# Designing a minibinder for a DUF5678 protein

This site asks a binder to cover exposed aromatic and aliphatic side chains while also accommodating the charges and backbone polar groups among them. Burying nonpolar surface generally pays, but burying a polar group without a partner has a cost.

The target is a DUF5678 domain-containing protein from the TACK group of archaea, possibly a single domain of it. All structures and effects here come from computation, not experiment.

Target sequence: MSAVRDLLEYRRARLWFINNKERIRGSFSGKYVAILGERVIDNDSDKFLLIQRLWSRGIFPGPVLIERVD

Starting binder, a helical protein of 94 residues: DKLFDKFKKLFKKDGGDDDSKKEYKFIIGAMGERFNRFMKRLEDSLKKLKEEAKKNKKDDEIKEDIKDLKLMIKDQKDLKKDFVEQMKKIIKAQ

Co-folded model of the target and the binder:
Amino acid sequence: MSAVRDLLEYRRARLWFINNKERIRGSFSGKYVAILGERVIDNDSDKFLLIQRLWSRGIFPGPVLIERVD
Amino acid sequence: DKLFDKFKKLFKKDGGDDDSKKEYKFIIGAMGERFNRFMKRLEDSLKKLKEEAKKNKKDDEIKEDIKDLKLMIKDQKDLKKDFVEQMKKIIKAQ
């Protein structure tokens, strides 16, 4: 399976995060967010717990963007 | 919390025996296999993009794809590294 879909999905998440950063900050300041496509699918102040859940759901490794929201 | 508590129970090393070490090894191994398959797919695609860039040096889209794929690869590696290091600390603290 080609990585093209993974790249496009990851790029889409990054652009969405950049373009919506202030709205995201309003809800998730001080937390890590997991973004898939154009949606925050999970969040946690503890990065380890966030990644653990994404791993259990089969989402990480994958085209999920994980960012700290400041 | 229940999943995290299960990890703590699985990594208790009260006896420190070979069965406990085999279980840790299996869990870490399974994580590594899935991660390595994903990373191999990304790295193979990066290699192909770099080869195509040599043939099409004026194509700015290929250059941008290479840049973003490199970033994605780095981000995945950093996340996995941080996660594995934290997991080892939790196991050690038990």

Each candidate applies several swaps to the template, the best design so far, and is compared with it. Swapped residues always belong to the binder, and the partners they touch belong to the target.

## The hydrophobic face and its flanks

The first candidate carries Phe35→Pro, Leu79→Phe, Asp82→Leu and Phe83→Tyr. In the template, Phe35 rests on the target's Phe60 and Pro61, Leu79 on Ile51, Phe60 and Ile66, and Phe83 on Phe48, Ile51 and Gln52, while Asp82 pairs with Lys47. The set is predicted to impair binding severely. Pro35 makes no steady contact, Leu82 cannot form the salt bridge, and Tyr83 loses Ile51. Proline may also distort the binder's helix 3.

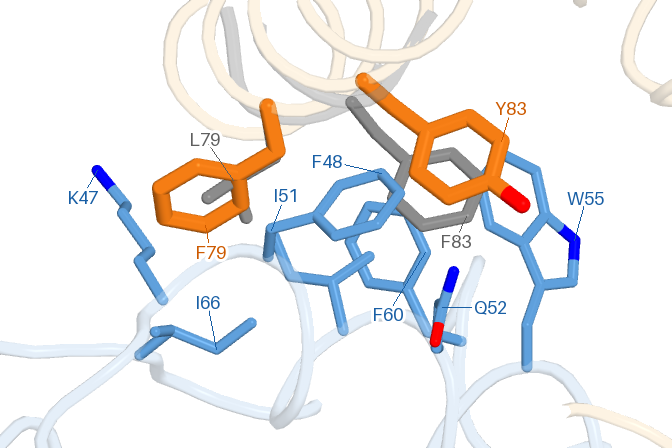
Leu79→Phe and Phe83→Tyr near target Phe48, Ile51 and Phe60, with old side chains gray, new ones orange and target residues blue. Each close-up shows one of several predicted models, with close polar atoms joined by dashes; only those that persist from model to model count as bonds in the text.

Next come Phe4→Ile, Ala30→Thr, Phe83→Glu and Met87→Gly. Phe4 grazes Gln52, Ala30 grazes Trp55, and Phe83 and Met87 both cover Phe48. The prediction hardly moves, so the starting template stays. Glu83 keeps the ring's partners and hydrogen-bonds to Gln52, which may offset the lost nonpolar bulk.

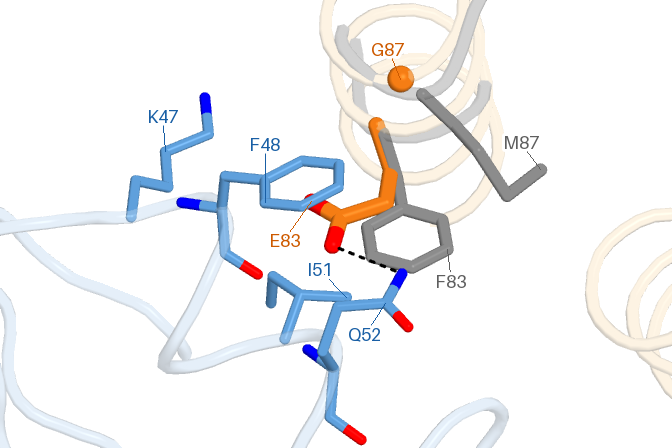
Phe83→Glu and Met87→Gly beside target Phe48, Ile51 and Gln52.

Another candidate combines Phe4→Val, Arg34→Ile, Met72→Phe and Gln76→Ile. Beyond the marginal Phe4, these are engaged residues: Arg34 hydrogen-bonds to the backbone of Trp55 and Phe60, Gln76 to that of Gly62, and Met72 lies against Asp6, Tyr10 and Pro63. The modelled interaction gets much weaker. Phe72 reaches additional residues, but neither isoleucine side chain can hydrogen-bond, perhaps leaving the target's backbone unsatisfied.

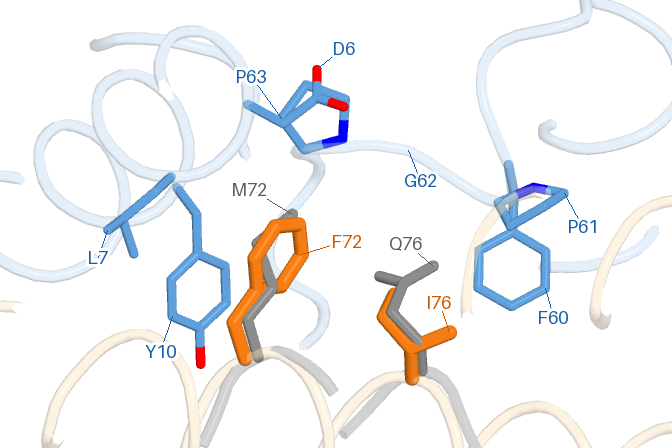
Met72→Phe and Gln76→Ile near target Tyr10, Gly62 and Pro63.

Phe7→Lys, Phe35→Lys and Asp68→Phe replace packing against Gln52, packing against Phe60 and Pro61, and a salt bridge to Arg11, respectively. This candidate comes out far behind in the prediction. Phe68 settles against Arg11 and Arg14, but neither lysine finds a steady partner, and the binder's Arg34 loses its backbone hydrogen bonds. Uncovering the target's loop around Pro61 is a plausible cause.

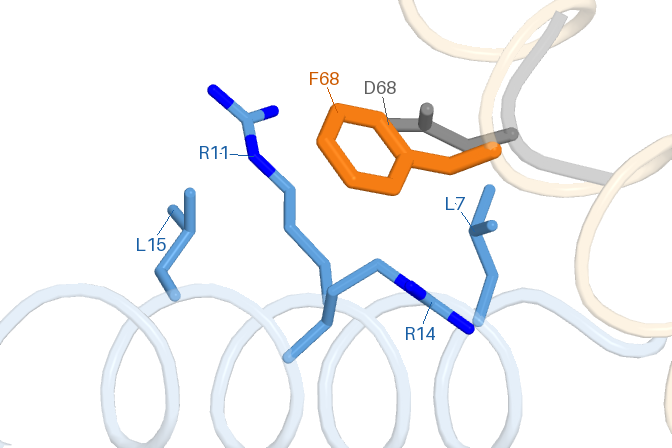
Asp68→Phe beside target Arg11 and Arg14.

## The loop around target Pro61

The following swaps are Phe35→Met, Phe38→Lys, Asp65→Gly and Met72→Arg. Phe35, Phe38 and Met72 together cover the target's loop from Phe60 to Pro63, while Asp65 touches Leu7 and pairs with Arg11. The combination is computed to be highly unfavorable. No reliable bound arrangement emerges, so new contacts cannot be read. Placing positive charges on a largely nonpolar patch may contribute.

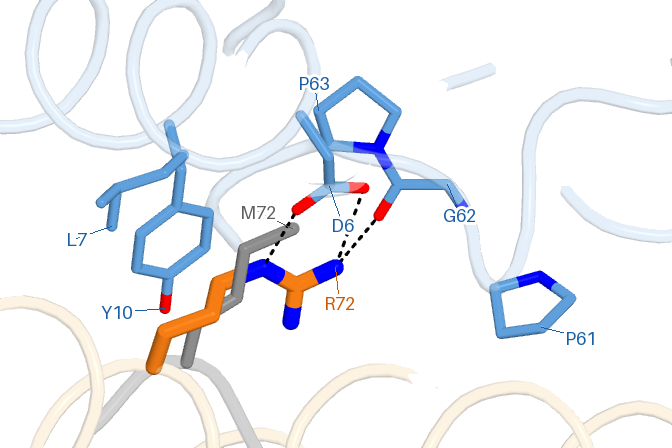
Met72→Arg with target Asp6, Tyr10 and Pro63.

In Leu3→Tyr, Phe4→Met, Phe38→Leu and Gln86→Leu, the outgoing Leu3 and Phe4 sit by Gln52, Phe38 spans Asp6, Pro61 and Gly62, and Gln86 leans on Phe48. These swaps are predicted to diminish binding sharply. Tyr3 shifts to Phe48, Leu86 stays on it, and Leu38 retains only Pro61. Such modest contact changes do not explain so large a drop.

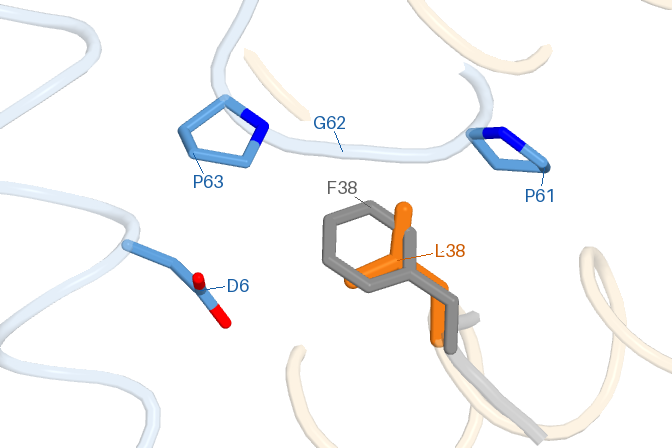
Phe38→Leu near target Asp6, Pro61 and Gly62.

## Helix 4 and its neighbors

Asp65→Asn, Leu79→Asn and Gln86→Arg all lie on the binder's helix 4. Asp65 pairs with Arg11, Leu79 covers Ile51, Phe60 and Ile66, and Gln86 touches Phe48. The set is predicted to improve binding, and it becomes the template. Asn65 holds Arg11 through a hydrogen bond. Asn79 gives up Ile51 but hydrogen-bonds to Lys47, and Arg86 adds a salt bridge to Asp46 while still lying on Phe48. The likely benefit is that charges bordering the hydrophobic face gain partners while much of the packing survives, though no swap can be credited alone.

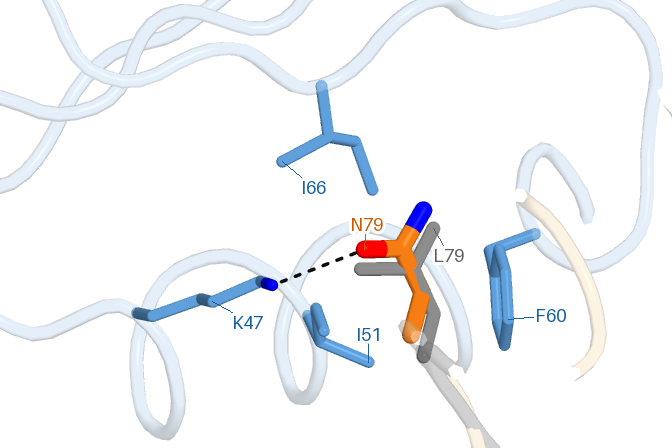
Leu79→Asn among target Lys47, Ile51, Phe60 and Ile66.

On this template, Phe11→Trp, Glu64→Pro, Lys80→Met and Met87→Leu mostly alter fringe residues. The first three barely reach the target's Phe48, Arg11 and Phe60, respectively, while Met87 rests on Phe48. Predicted binding is essentially unchanged, and the swaps are dropped. Met80 now covers Trp55 and Phe60, and Leu87 keeps Phe48, so added nonpolar contact brings no evident net gain here.

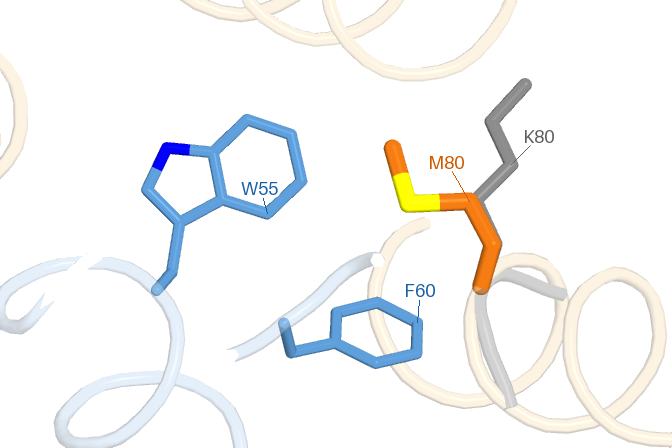
Lys80→Met beside target Trp55 and Phe60.

The next candidate has Phe38→His, Leu42→Asn and Met72→Gln. Phe38 covers Pro61 and Gly62, Leu42 brushes Ala3, and Met72 touches Asp6, Tyr10 and Pro63. The modelled interaction gets weaker. His38 keeps only Pro61 and Gln72 only Tyr10, suggesting that these polar replacements sacrifice packing without earning hydrogen bonds.

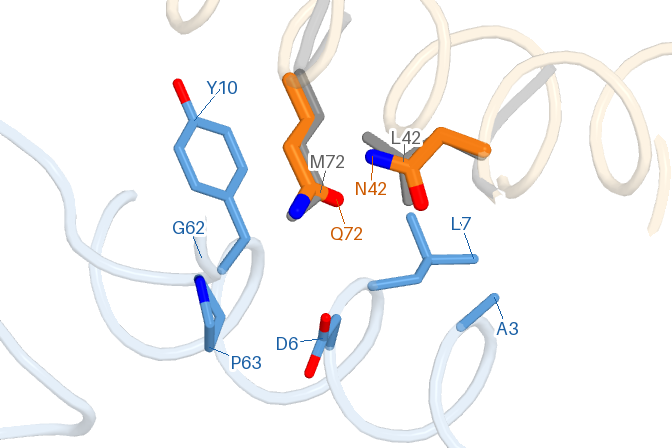
Met72→Gln and Leu42→Asn near target Ala3, Tyr10 and Pro63.

## Around target Phe48 and Trp55

Arg34→Lys, Leu69→Ile and Phe83→Met are conservative swaps. Arg34 bonds to the backbone of Trp55 and Phe60, Leu69 skims Leu7, and Phe83 fits against Phe48, Ile51 and Gln52. Together they are computed to be unfavorable. Lys34 touches Trp55 and Pro61 without those bonds, Met83 loses Gln52, and the binder's Gln76 releases Gly62. Keeping a charge evidently does not guarantee arginine's hydrogen-bonding geometry.

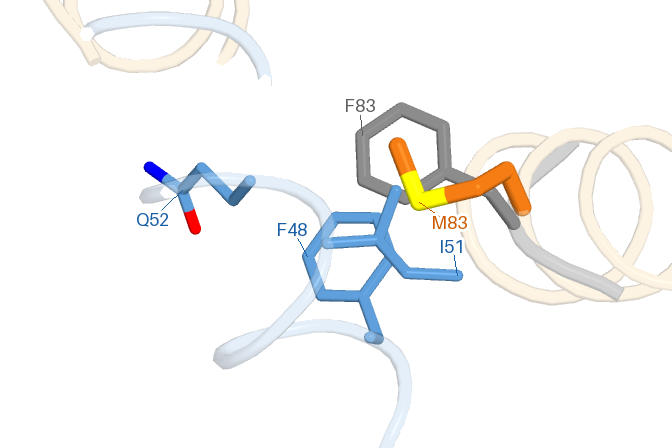
Phe83→Met with target Phe48, Ile51 and Gln52.

Now take Phe7→Leu, Met31→Leu and Phe83→Trp. Both phenylalanines touch Phe48 and Gln52, Phe83 also meets Ile51, and Met31 lies on Trp55. The candidate draws level in the prediction, leaving the template in place. Leu31 keeps its partner and Trp83 extends to Trp55, while the binder's Leu7 loses steady contact. Gain and loss may cancel.

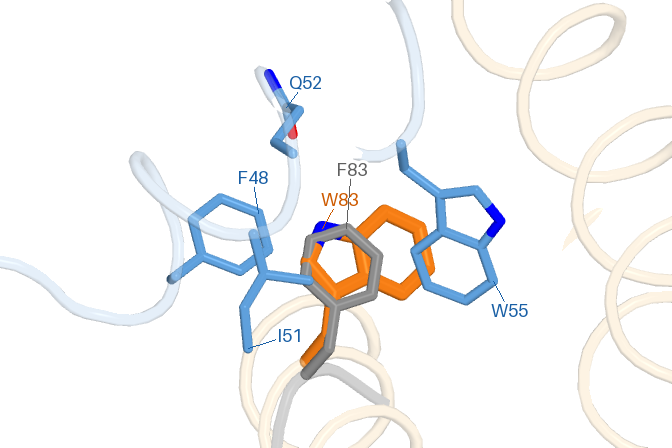
Phe83→Trp among target Phe48, Ile51, Gln52 and Trp55.

Leu3→Val and Met31→Thr, both at residues touching Trp55, come with Met72→Phe and Gln76→Met, which replace packing around Tyr10 and a hydrogen bond to Gly62. The computed effect is neutral, and nothing is carried forward. Phe72 again adds Leu7 and Gly62, while Met76 lies on Phe60 and Pro61. Phe72 can therefore be accommodated, so the earlier drop probably depended on its companions.

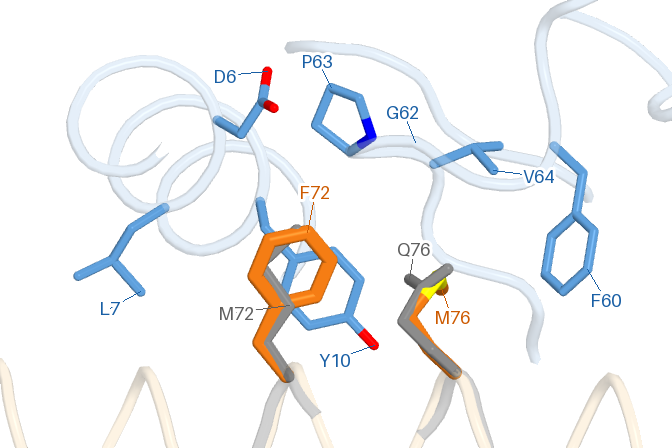
Met72→Phe and Gln76→Met near target Tyr10, Phe60 and Pro63.

Phe35→Ser, Arg41→Asn, Leu69→His and Phe83→Leu remove a ring on Phe60 and Pro61, a salt bridge to Asp6, a glancing contact with Leu7, and a ring on Phe48, Ile51 and Gln52. The modelled interaction becomes far weaker. His69 gains packing on Leu7, but Ser35 scarcely reaches Pro61, the salt bridge disappears and Leu83 loses Gln52. Every candidate replacing Phe35 has fared badly, which suggests that its ring anchors the loop.

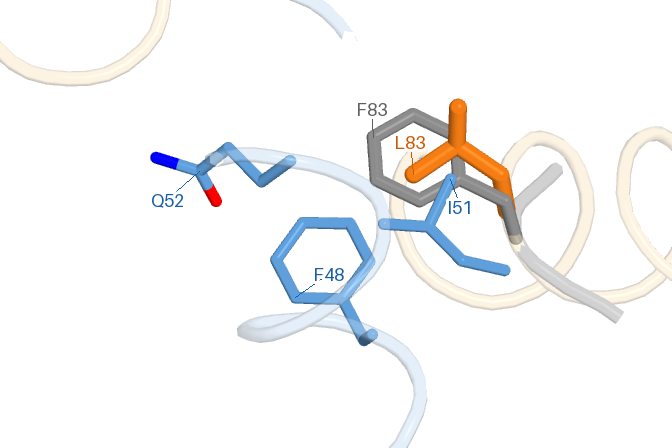
Phe83→Leu beside target Phe48, Ile51 and Gln52.

## The polar rim

Asp68→His, Asn79→Tyr and Asp82→Tyr exchange polar residues for rings. Asp68 pairs with Arg11, Asn79 and Asp82 both engage Lys47, and Asn79 also touches Phe60 and Ile66. The swaps neither boost nor diminish predicted binding appreciably, and are set aside. His68 lies against Arg11 and Arg14, Tyr79 hydrogen-bonds to the Ile66 backbone, and Tyr82 covers Lys47, Phe48 and Ile51. These contacts may compensate for the lost pairings, helped by a new salt bridge from binder Glu61 to Arg11.

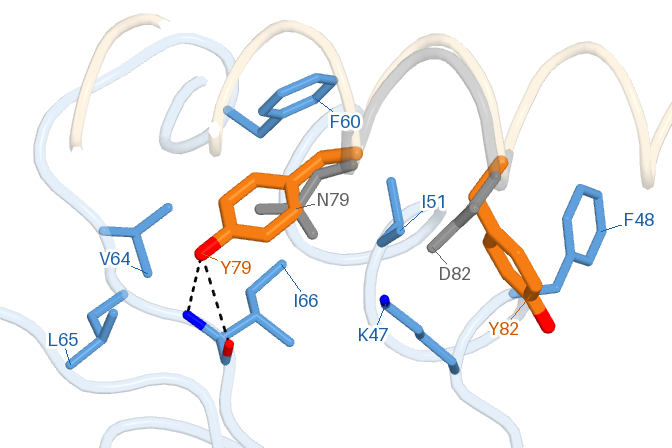
Asn79→Tyr and Asp82→Tyr near target Lys47, Phe48 and Ile66.

Consider Phe4→Thr, Lys8→Leu, Arg34→Gln and Gln76→Met. Phe4 now touches Gln52 and Ser56, Lys8 has no steady partner, and Arg34 and Gln76 bond to the target's backbone. The result is a computed tie, so the template holds. Thr4 and Leu8 make no steady contact, and Met76 meets Tyr10. Gln34 hydrogen-bonds to Trp55, unlike the earlier isoleucine and lysine, which may be why it is tolerated.

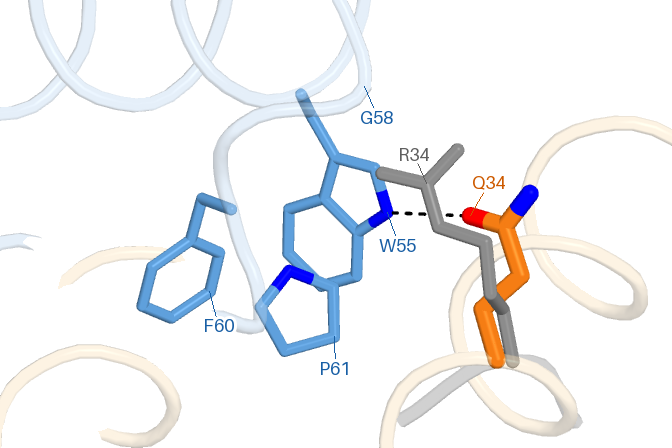
Arg34→Gln beside target Trp55, Phe60 and Pro61.

Asp1→Tyr, Asn65→Gly, Asp68→Tyr and Asn79→Tyr follow. Asp1 brushes Ser56, Asn65 and Asp68 hold Arg11, and Asn79 bonds to Lys47. Modelled binding stays about the same, and these swaps are not kept. Tyr68 spreads over Tyr10, Arg11 and Arg14, and Tyr79 again finds the Ile66 backbone. The binder's Glu64 takes up Arg11, suggesting that neighboring acids can stand in for one another.

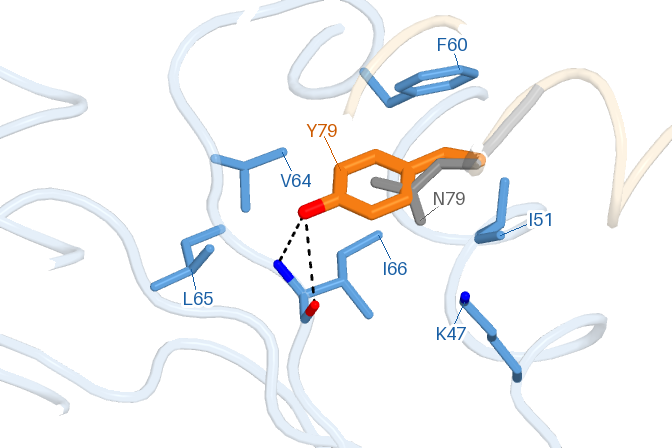
Asn79→Tyr with target Lys47, Phe60 and Ile66.

## Helix 1 and the outer contacts

A further candidate carries Phe4→Thr, Gly16→Asp, Met31→Ser and Leu71→Ile. Phe4 touches Gln52 and Ser56, Gly16 sits in a loop without steady target contact, Met31 meets Trp55, and Leu71 meets Arg14. It comes out ahead in the prediction and becomes the template. Thr4 hydrogen-bonds to Gln52, while Ser31 and Ile71 keep their partners. Elsewhere on the binder, Asp68 takes over a salt bridge to Arg14 from Asp75, and Phe83 reaches Trp55. Thr4 made no such bond in its earlier appearance, so the gain may reflect a collective adjustment in fit.

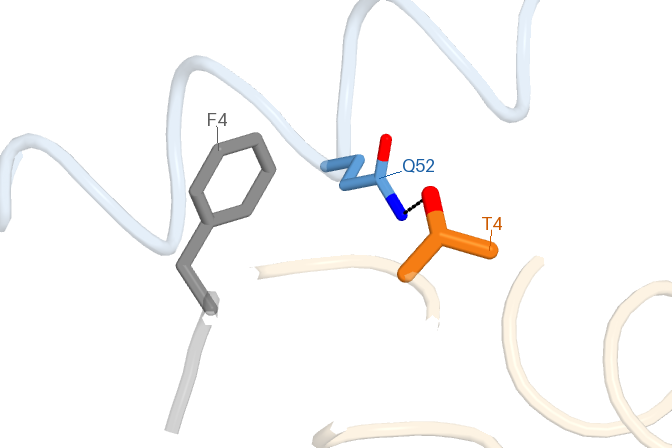
Phe4→Thr beside target Gln52, with the old binder laid onto the new pose.

Phe7→Lys, Phe38→Thr, Asp75→Asn and Arg86→Gln alter residues that touch Gln52, the Pro61–Gly62 segment, Tyr10, and Asp46 with Phe48, respectively. Predicted binding shows no clear change, and the template is retained. Lys7 assumes the salt bridge to Asp46, and Asn75 still bonds to Tyr10. Thr38 keeps Pro61, which the binder's Met39 now also covers. Phe38 thus seems replaceable in some settings.

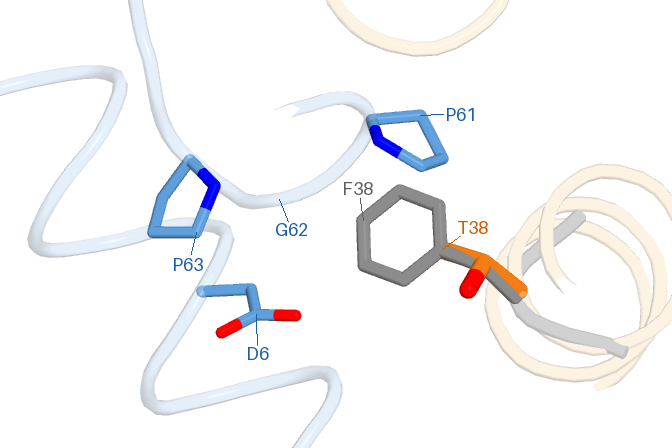
Phe38→Thr near target Pro61 and Gly62.

## What the target asks of a binder

The best design overall adds Phe4→Thr, Gly16→Asp, Met31→Ser and Leu71→Ile to the earlier Asp65→Asn, Leu79→Asn and Gln86→Arg. It is predicted to bind better than the start, with a confidently modelled interface.

Final sequence: DKLTDKFKKLFKKDGDDDDSKKEYKFIIGASGERFNRFMKRLEDSLKKLKEEAKKNKKDDEIKENIKDLKIMIKDQKDNKKDFVERMKKIIKAQ

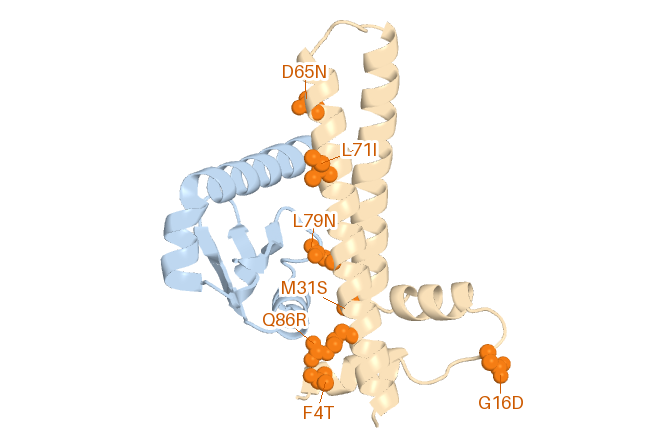
The final complex, with the target pale blue, the binder pale orange and side chains that differ from the start as orange spheres.

Since every candidate changes several residues, lessons about single positions remain inferences. The predictions favor phenylalanine at binder position 35, over target Phe60 and Pro61, and a large nonpolar residue at 72, by Tyr10 and Pro63. Position 83 does best when it spans Phe48, Ile51 and Gln52, as phenylalanine, tryptophan and even glutamate do. Position 34 appears to need a hydrogen bond to Trp55, supplied by arginine or glutamine.

Around this core, the predictions favor polar partners: binder Asn65 and Asp68 for target Arg11, Asp68 also for Arg14, Asp75 for Tyr10, Asn79 and Asp82 for Lys47, Arg86 for Asp46, and Thr4 for Gln52. This rim tolerates alternatives when other contacts compensate, although extra aromatic bulk brings no computed gain. The changes to avoid are replacing Phe35, putting polar or charged residues at 72, and removing hydrogen bonds to the target's backbone without supplying something in their place.